Biochemist: The target is an anti-sigma factor antagonist from Chloroflexota: MEMKTRLVDKVNIIDISGRLDANTVAPVAAWLEQMTTKPGCRVLVNLSETIFVDSTGLATLVQGMKRSQQHQGEIYLCGMRRSVYMTFELTRLDKAFTIFADEEHALKAFAK

The starting minibinder is: MKEEYSIFSFESLKEFFQLFIDRLGPLKIYGLVPEDIEKEFEKVSDERLEEFMKAKSDEELKELKEKYKKKLDKLLDKVYEKLKQ

Here is the predicted structure of the unmutated complex.
């Protein structure tokens, strides 16, 4: 797993490459905690290079989402491959998160 | 102070989502869920998400996990009975 963080138009972006699972989640969880405790946070998780997400990865993203809501912020996801998206469908988290096809669409949504 | 920003433990969230991924995932991948039973799975899964979004403690998550494990088991029994026909 490799992660890269960026700031674009006041949106904090994390790019996650590879697997987001119990063995790899710790640095992502730490970064999300840092970002989502800021009032009015704007966080984008770019999953375009993510090949696998398990229940540990989902729990990490859900904690980030819940924390952002507690601080009047937002977390969006983008770029999921079909195999990753299916994991969200099985848990119905596709209905809980705001999900975009790619980063461009997500950034436009934050601008509104 | 360190965990004050989340009302759920990481382990409780992990276990809550694992249940449906492990039990339902393989059946969906291989197309083994009959269409009429698939609608029941969708309804149960939607209800589970709605209750999850209202839950405010690890204790509530535990209760929801057990409630929906029982509902999932009943639906899986229906799937396996149909596969025997």
């Amino acid at each position: 797993m490799e992660m890269k963080t960026r700031l674009v138009d006041k949106v904090n972006i994390i790019d996650i490459s590879g697997r987001l699972d119990a063995n790899t989640v710790a640095p992502v969880a730490a970064w999300l905690e840092q970002m989502t405790t800021k009032p009015g946070c704007r966080v984008l998780v770019n999953l375009s290079e993510t090949i696998f997400v398990d229940s540990t990865g989902l729990a990490t993203l859900v904690q980030g989402m819940k924390r952002s809501q507690q601080h009047q912020g937002e977390i969006y996801l983008c770029g999921m491959r079909r195999s990753v998206y299916m994991t969200f469908e099985l848990t119905r988290l596709d209905k809980a998160f705001t999900i975009f096809a790619d980063e461009e669409h997500a950034l436009k949504a934050f601008a509104k | 102070m360190k965990e004050e920003y989340s009302i759920f433990s990481f382990e409780s969230l992990k276990e809550f989502f694992q249940l449906f991924i492990d039990r339902l995932g393989p059946l969906k991948i291989y197309g083994l869920v009959p269409e009429d039973i698939e609608k029941e799975f969708e309804k149960v899964s939607d209800e589970r998400l709605e209750e999850f979004m209202k839950a405010k403690s690890d204790e509530e998550l535990k209760e929801l996990k057990e409630k929906y494990k029982k509902k999932l088991d009943k639906l899986l029994d229906k799937v396996y009975e149909k596969l025997k026909q």

Structural biologist: All structures and binding effects here are model predictions, so experiments could tell a different story.

Biochemist: What happens with Phe8 to Tyr and Phe20 to Met in the binder?

Structural biologist: Predicted affinity falls. Phe8's backbone hydrogen-bonds to target Gln63, and Phe20 grazes target Leu90. The variant cannot be placed reliably, and neither mutation can be singled out.

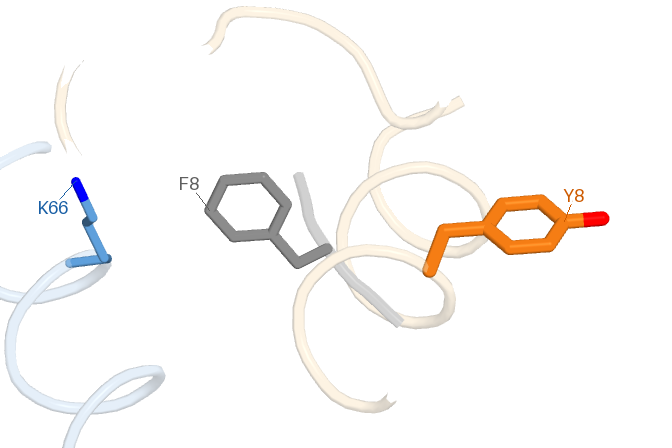
Phe8 to Tyr near Lys66, overlaid on the earlier pose, with the old side chain gray, the new orange and target residues blue. Here and below, any dashes link polar atoms that lie close in one sampled model; the text follows the consensus of the predictions, so the two can differ.

Biochemist: And Leu49 to Tyr?

Structural biologist: The calculation disfavors it. Leu49, in the second helix, lies against target Arg92 and Ala96. With tyrosine the pose becomes uncertain, perhaps because the ring is too bulky there.

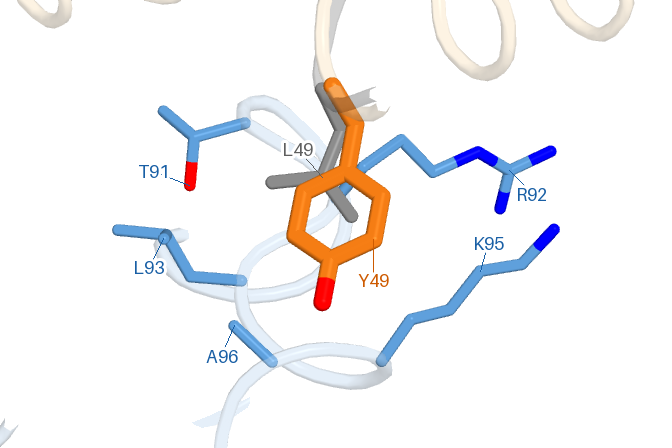
Leu49 to Tyr near target Arg92 and Ala96.

Biochemist: What about Leu24 to Phe with Asp46 to Lys?

Structural biologist: That variant is predicted to bind more weakly, with no dependable pose. Leu24 rests on target Leu90, while Asp46 forms salt bridges with target Arg92 and Lys95. Lysine would turn that attraction into repulsion, though the phenylalanine may also contribute.

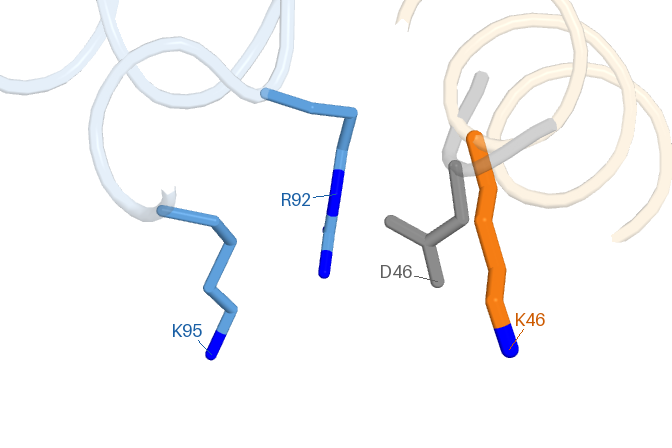
Asp46 to Lys beside target Arg92 and Lys95.

Biochemist: Leu24 to Val?

Structural biologist: Predicted affinity hardly changes, so leucine stays. The shorter valine loses steady contact with target Leu90, suggesting that this contact is dispensable.

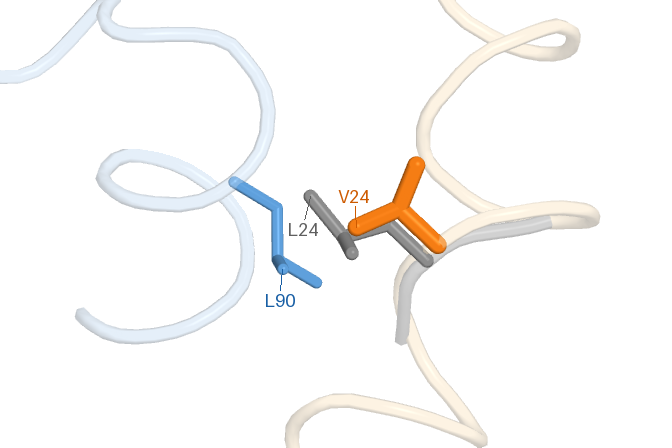
Leu24 to Val near target Leu90.

Biochemist: How about Lys2 to His with Phe17 to Trp?

Structural biologist: The modelled interface deteriorates, and the pose is unresolved. Lys2 only brushes target Glu33, but Phe17, in the first helix, nestles among target Leu58, Val62, Thr91 and Leu93. Tryptophan may overfill that largely hydrophobic patch, although it is not tested alone.

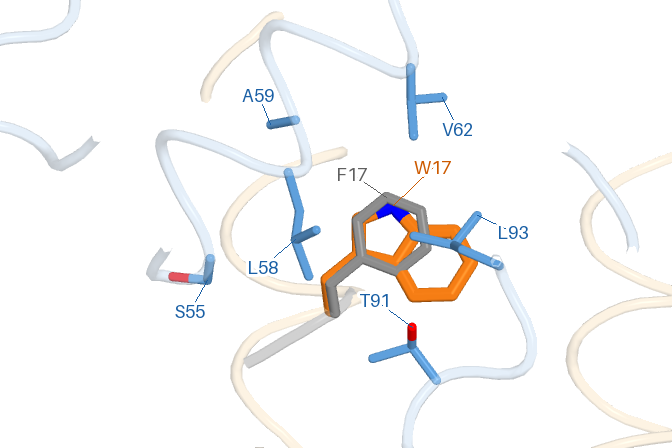
Phe17 to Trp among target Leu58, Val62, Thr91 and Leu93.

Biochemist: And Leu24 to Gln?

Structural biologist: Predicted affinity falls sharply, leaving no credible placement. Since valine is tolerated without reaching target Leu90, the trouble is probably a polar amide in greasy surroundings, possibly unsettling the binder's own packing.

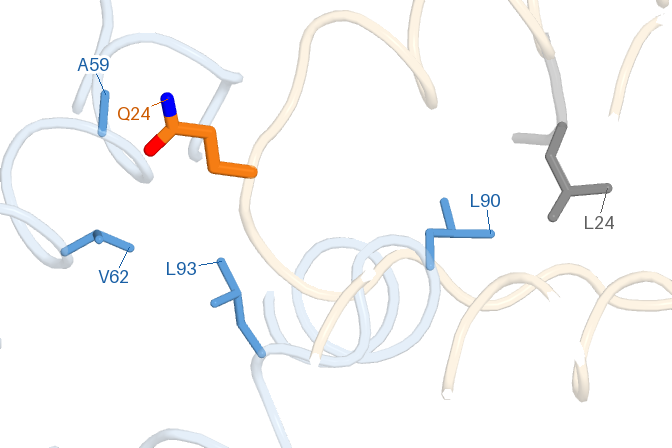
Leu24 to Gln, overlaid on the earlier pose, with target Ala59, Val62, Leu90 and Leu93.

Biochemist: What do Lys2 to Asn and Lys82 to Arg do?

Structural biologist: The calculation is indifferent, and neither is kept. The faint touch between binder position 2 and target Glu33 disappears, and neither residue at 82 engages the target steadily. Binder Leu49 picks up target Lys95 without evident benefit.

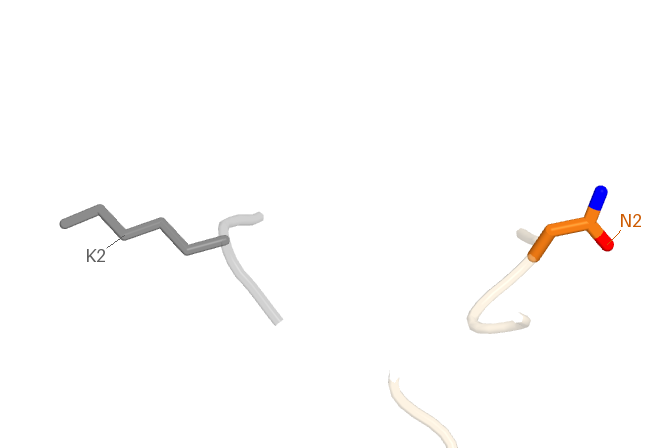
Lys2 to Asn, with the old binder overlaid on the new pose and no target residue close enough to draw.

Biochemist: Ser9 to Asp with Leu49 to Phe?

Structural biologist: This variant is strongly disfavored by the calculation and has no trustworthy pose. Ser9 skims target Gln63, while Leu49 meets target Arg92 and Ala96. A ring at 49 may again crowd the site, but the new charge at 9 could matter too.

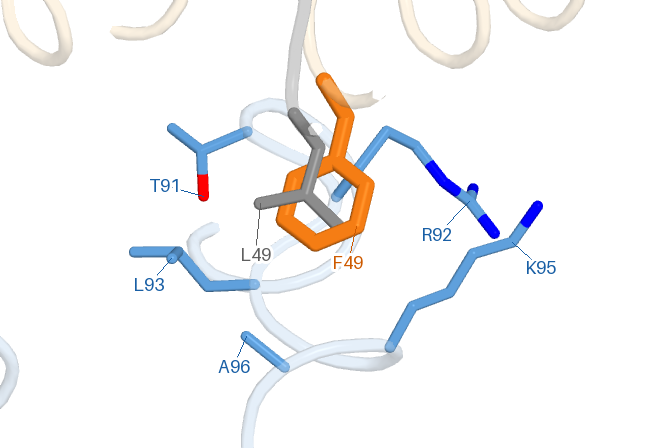
Leu49 to Phe near target Arg92 and Ala96.

Biochemist: What of Ser6 to Asn with Gln18 to Ala?

Structural biologist: Predicted affinity rises, and this becomes the working design. In the binder's opening loop, Asn6 leans on target Gln63, where serine made a hydrogen bond. Ala18 gives up glutamine's hydrogen bond to target Ser55 and scarcely reaches it. These contacts don't explain the gain.

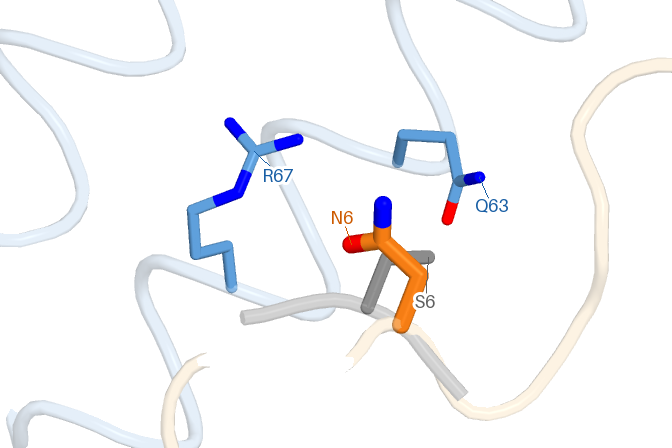
Ser6 to Asn beside target Gln63 and Arg67.

Biochemist: And Phe10 to Gln?

Structural biologist: The modelled interface improves, so Gln10 joins the working design. Phenylalanine lay across target Thr56, Ala59 and Thr60. Glutamine keeps the Ala59 contact and hydrogen-bonds to Thr60 and the backbone of Thr56. An amide apparently suits this partly polar surface better than a ring that cannot make those bonds.

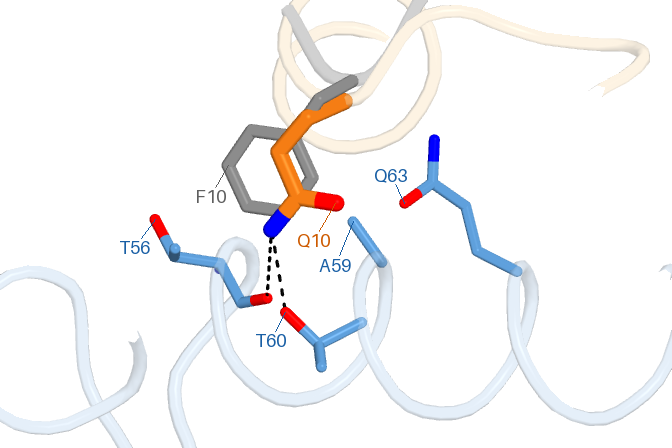
Phe10 to Gln beside target Thr56, Ala59, Thr60 and Gln63.

Biochemist: Asn6 to Gln?

Structural biologist: Predicted affinity holds about level, and asparagine stays. In the current working design, Asn6 hydrogen-bonds to target Arg67, whereas the longer glutamine merely grazes target Gln63. That bond seems to count for little.

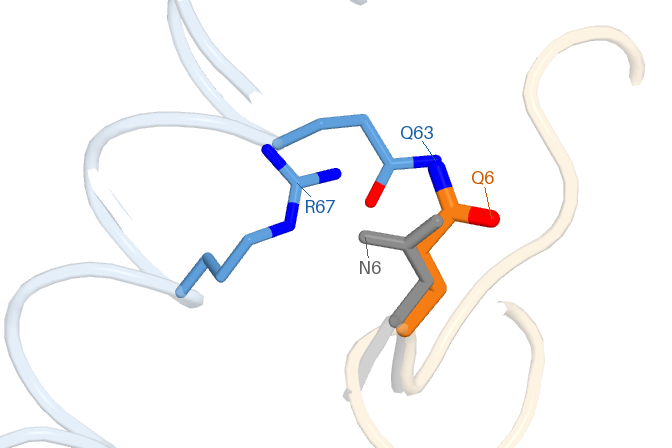
Asn6 to Gln near target Gln63 and Arg67.

Biochemist: What about Glu3 to Val with Phe17 to Ile?

Structural biologist: Predicted affinity decreases. Valine removes a like-charge encounter with target Glu33, which ought to help. But Ile17 lies against target Ser55, Leu58 and Ala59, losing the ring's reach to Val62, Thr91 and Leu93, and binder Ile21 loses target Thr87. Poorer filling of the patch is the likelier cause, though unproven.

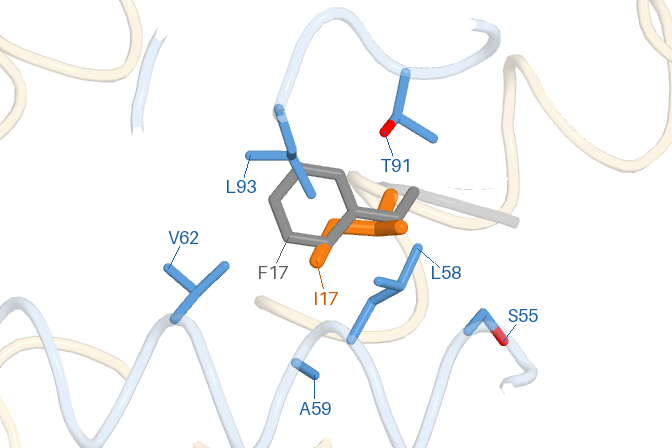
Phe17 to Ile among target Ser55, Leu58, Ala59, Val62, Thr91 and Leu93.

Biochemist: And Phe17 to Tyr with Ser45 to Asp?

Structural biologist: The variant is predicted to bind far more weakly, and its placement is unreliable. Aspartate might seem a good match for target Arg92, which Ser45 touches, while tyrosine could push a hydroxyl into Phe17's hydrophobic site. I suspect the tyrosine, but the effects can't be separated.

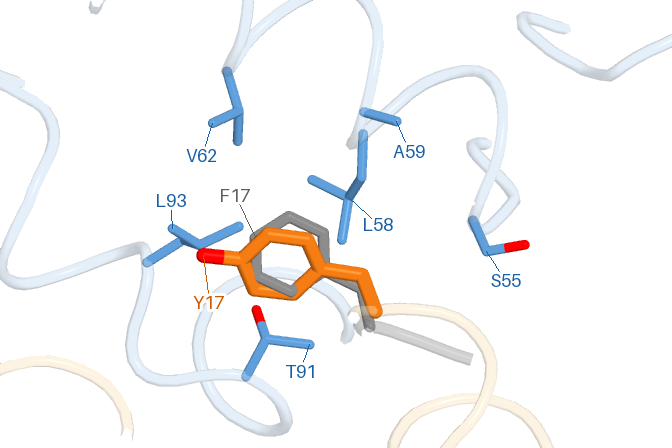
Phe17 to Tyr near target Leu58, Val62, Thr91 and Leu93.

Biochemist: Ile29 to Leu?

Structural biologist: The calculation shows no real preference, so isoleucine remains. Leucine loses isoleucine's contact with target Met86, which therefore looks peripheral.

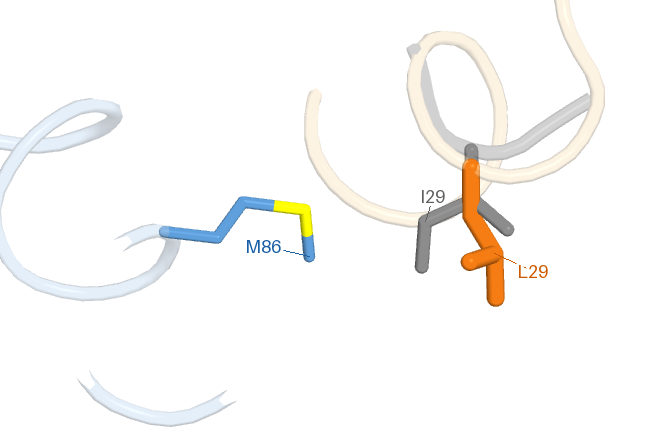
Ile29 to Leu near target Met86.

Biochemist: How do Phe20 to Leu and Ser45 to Thr fare?

Structural biologist: The pair is favored by the calculation and enters the working design. Phe20 hardly reached target Leu90, whereas Leu20 settles against target Thr91. Thr45 keeps serine's contact with target Arg92. Binder Ile21 shifts from target Thr87 to Leu90, and binder Ile29 leaves target Met86. Snugger packing is plausible, but either mutation could be responsible.

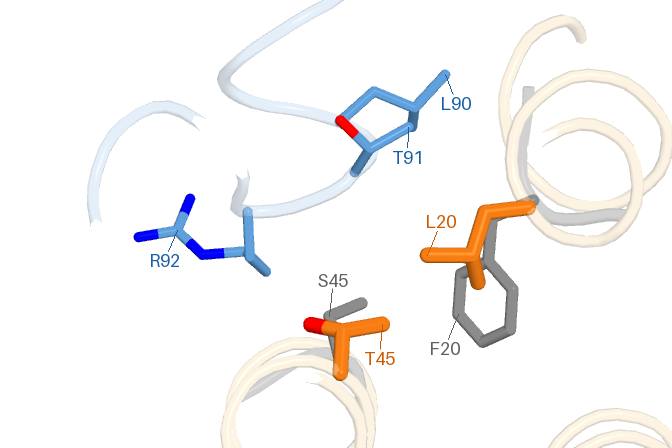
Phe20 to Leu and Ser45 to Thr with target Leu90, Thr91 and Arg92.

Biochemist: Glu42 to Asn?

Structural biologist: Predicted affinity is essentially unchanged, and glutamate stays. Neither side chain holds a steady target contact here, and binder Ile21 simply moves back from target Leu90 to Thr87.

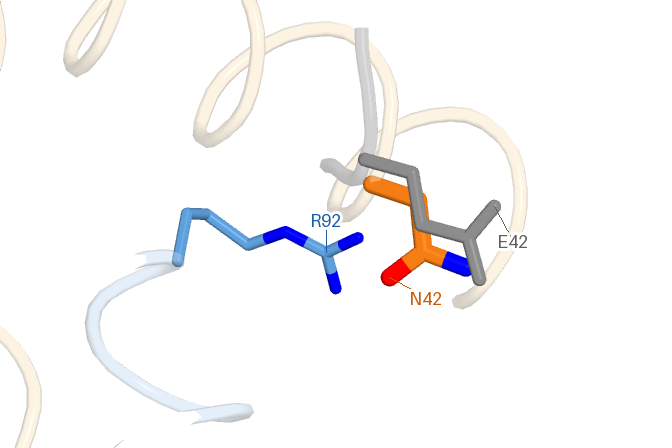
Glu42 to Asn near target Arg92.

Biochemist: What about Ser9 to Ala with Lys14 to Gln?

Structural biologist: Predicted affinity increases, and both go into the working design. Ala9 skims target Gln63 as serine did, while Gln14 keeps target Ser55 but loses Thr56. The binder's opening loop rearranges: Tyr5 leaves target Arg67 and His71, and Tyr5 and Asn6 gain backbone hydrogen bonds to target Glu33 and Gln63, respectively. That rearrangement may help, as might alanine's preference for helices.

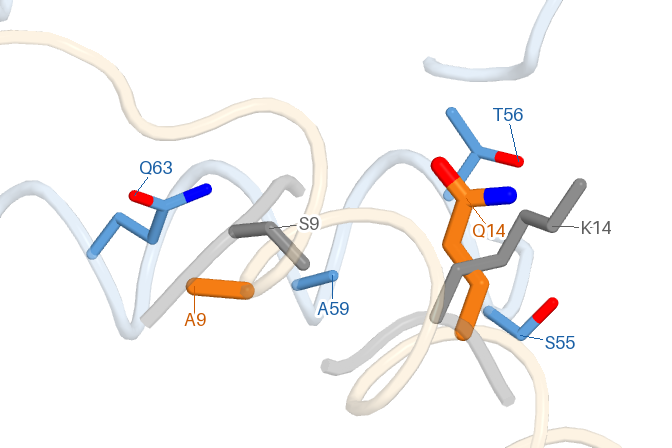
Ser9 to Ala and Lys14 to Gln with target Ser55, Thr56, Ala59 and Gln63.

Biochemist: And Gln14 to Lys with Lys65 to Arg?

Structural biologist: This is predicted to bind more tightly and becomes the working design. The restored Lys14 regains target Thr56 alongside Ser55, while binder position 65, in the third helix, has no steady target contact before or after. Credit remains uncertain, but the result hints that the preceding gain owed more to Ala9 than to Gln14.

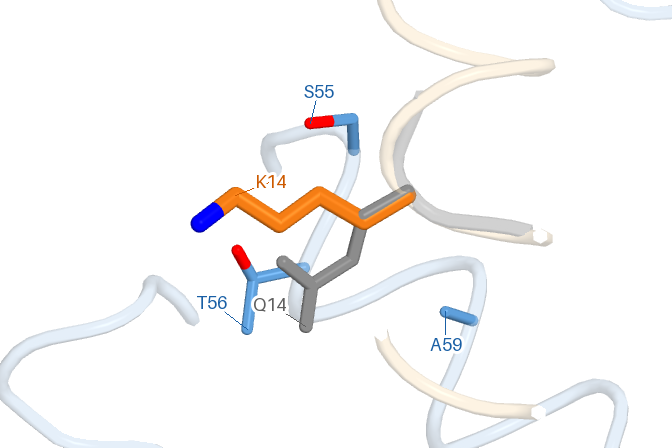
Gln14 to Lys beside target Ser55, Thr56 and Ala59.

Biochemist: Which design comes out best overall?

Structural biologist: That last one, with a confidently modelled interface and predicted affinity far above the start. It carries Asn6, Ala9, Gln10, Ala18, Leu20, Thr45 and Arg65: MKEEYNIFAQESLKEFFALLIDRLGPLKIYGLVPEDIEKEFEKVTDERLEEFMKAKSDEELKELREKYKKKLDKLLDKVYEKLKQ

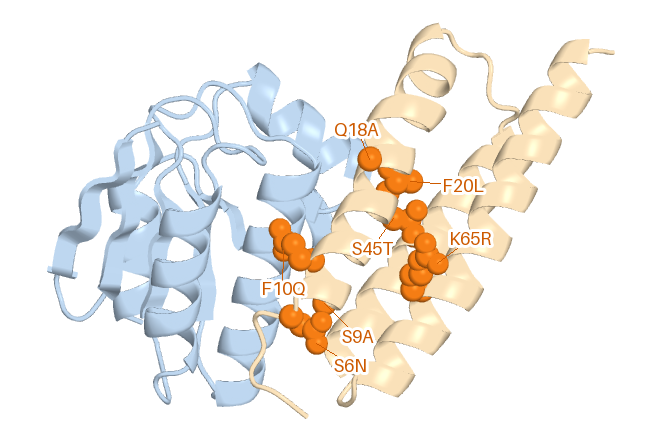
The final complex, with the target pale blue, the binder pale orange and side chains that differ from the start as orange spheres.

Biochemist: So what does this target want from a binder?

Structural biologist: The predictions favor a hydrophobic center with polar edges. On the binder's first helix, Phe17 fills the patch around target Leu58, Val62, Thr91 and Leu93, flanked by aliphatic Leu13, Leu20 and Ile21. Position 10 prefers glutamine, hydrogen-bonding to target Thr56, Thr60 and Gln63, and Lys14 lies along target Ser55 and Thr56.

On the binder's second helix, acidic Asp46 and, in the final model, Glu42 pair with target Arg92, which Thr45 also touches. Binder Phe52 and Met53 cover target Val62, Met65 and Lys66.

The calculations argue against glutamine at binder position 24 and tyrosine at 49. Replacing Phe17, or placing phenylalanine at 49 or a positive charge at 46, also looks unfavorable, though that evidence comes only from paired mutations.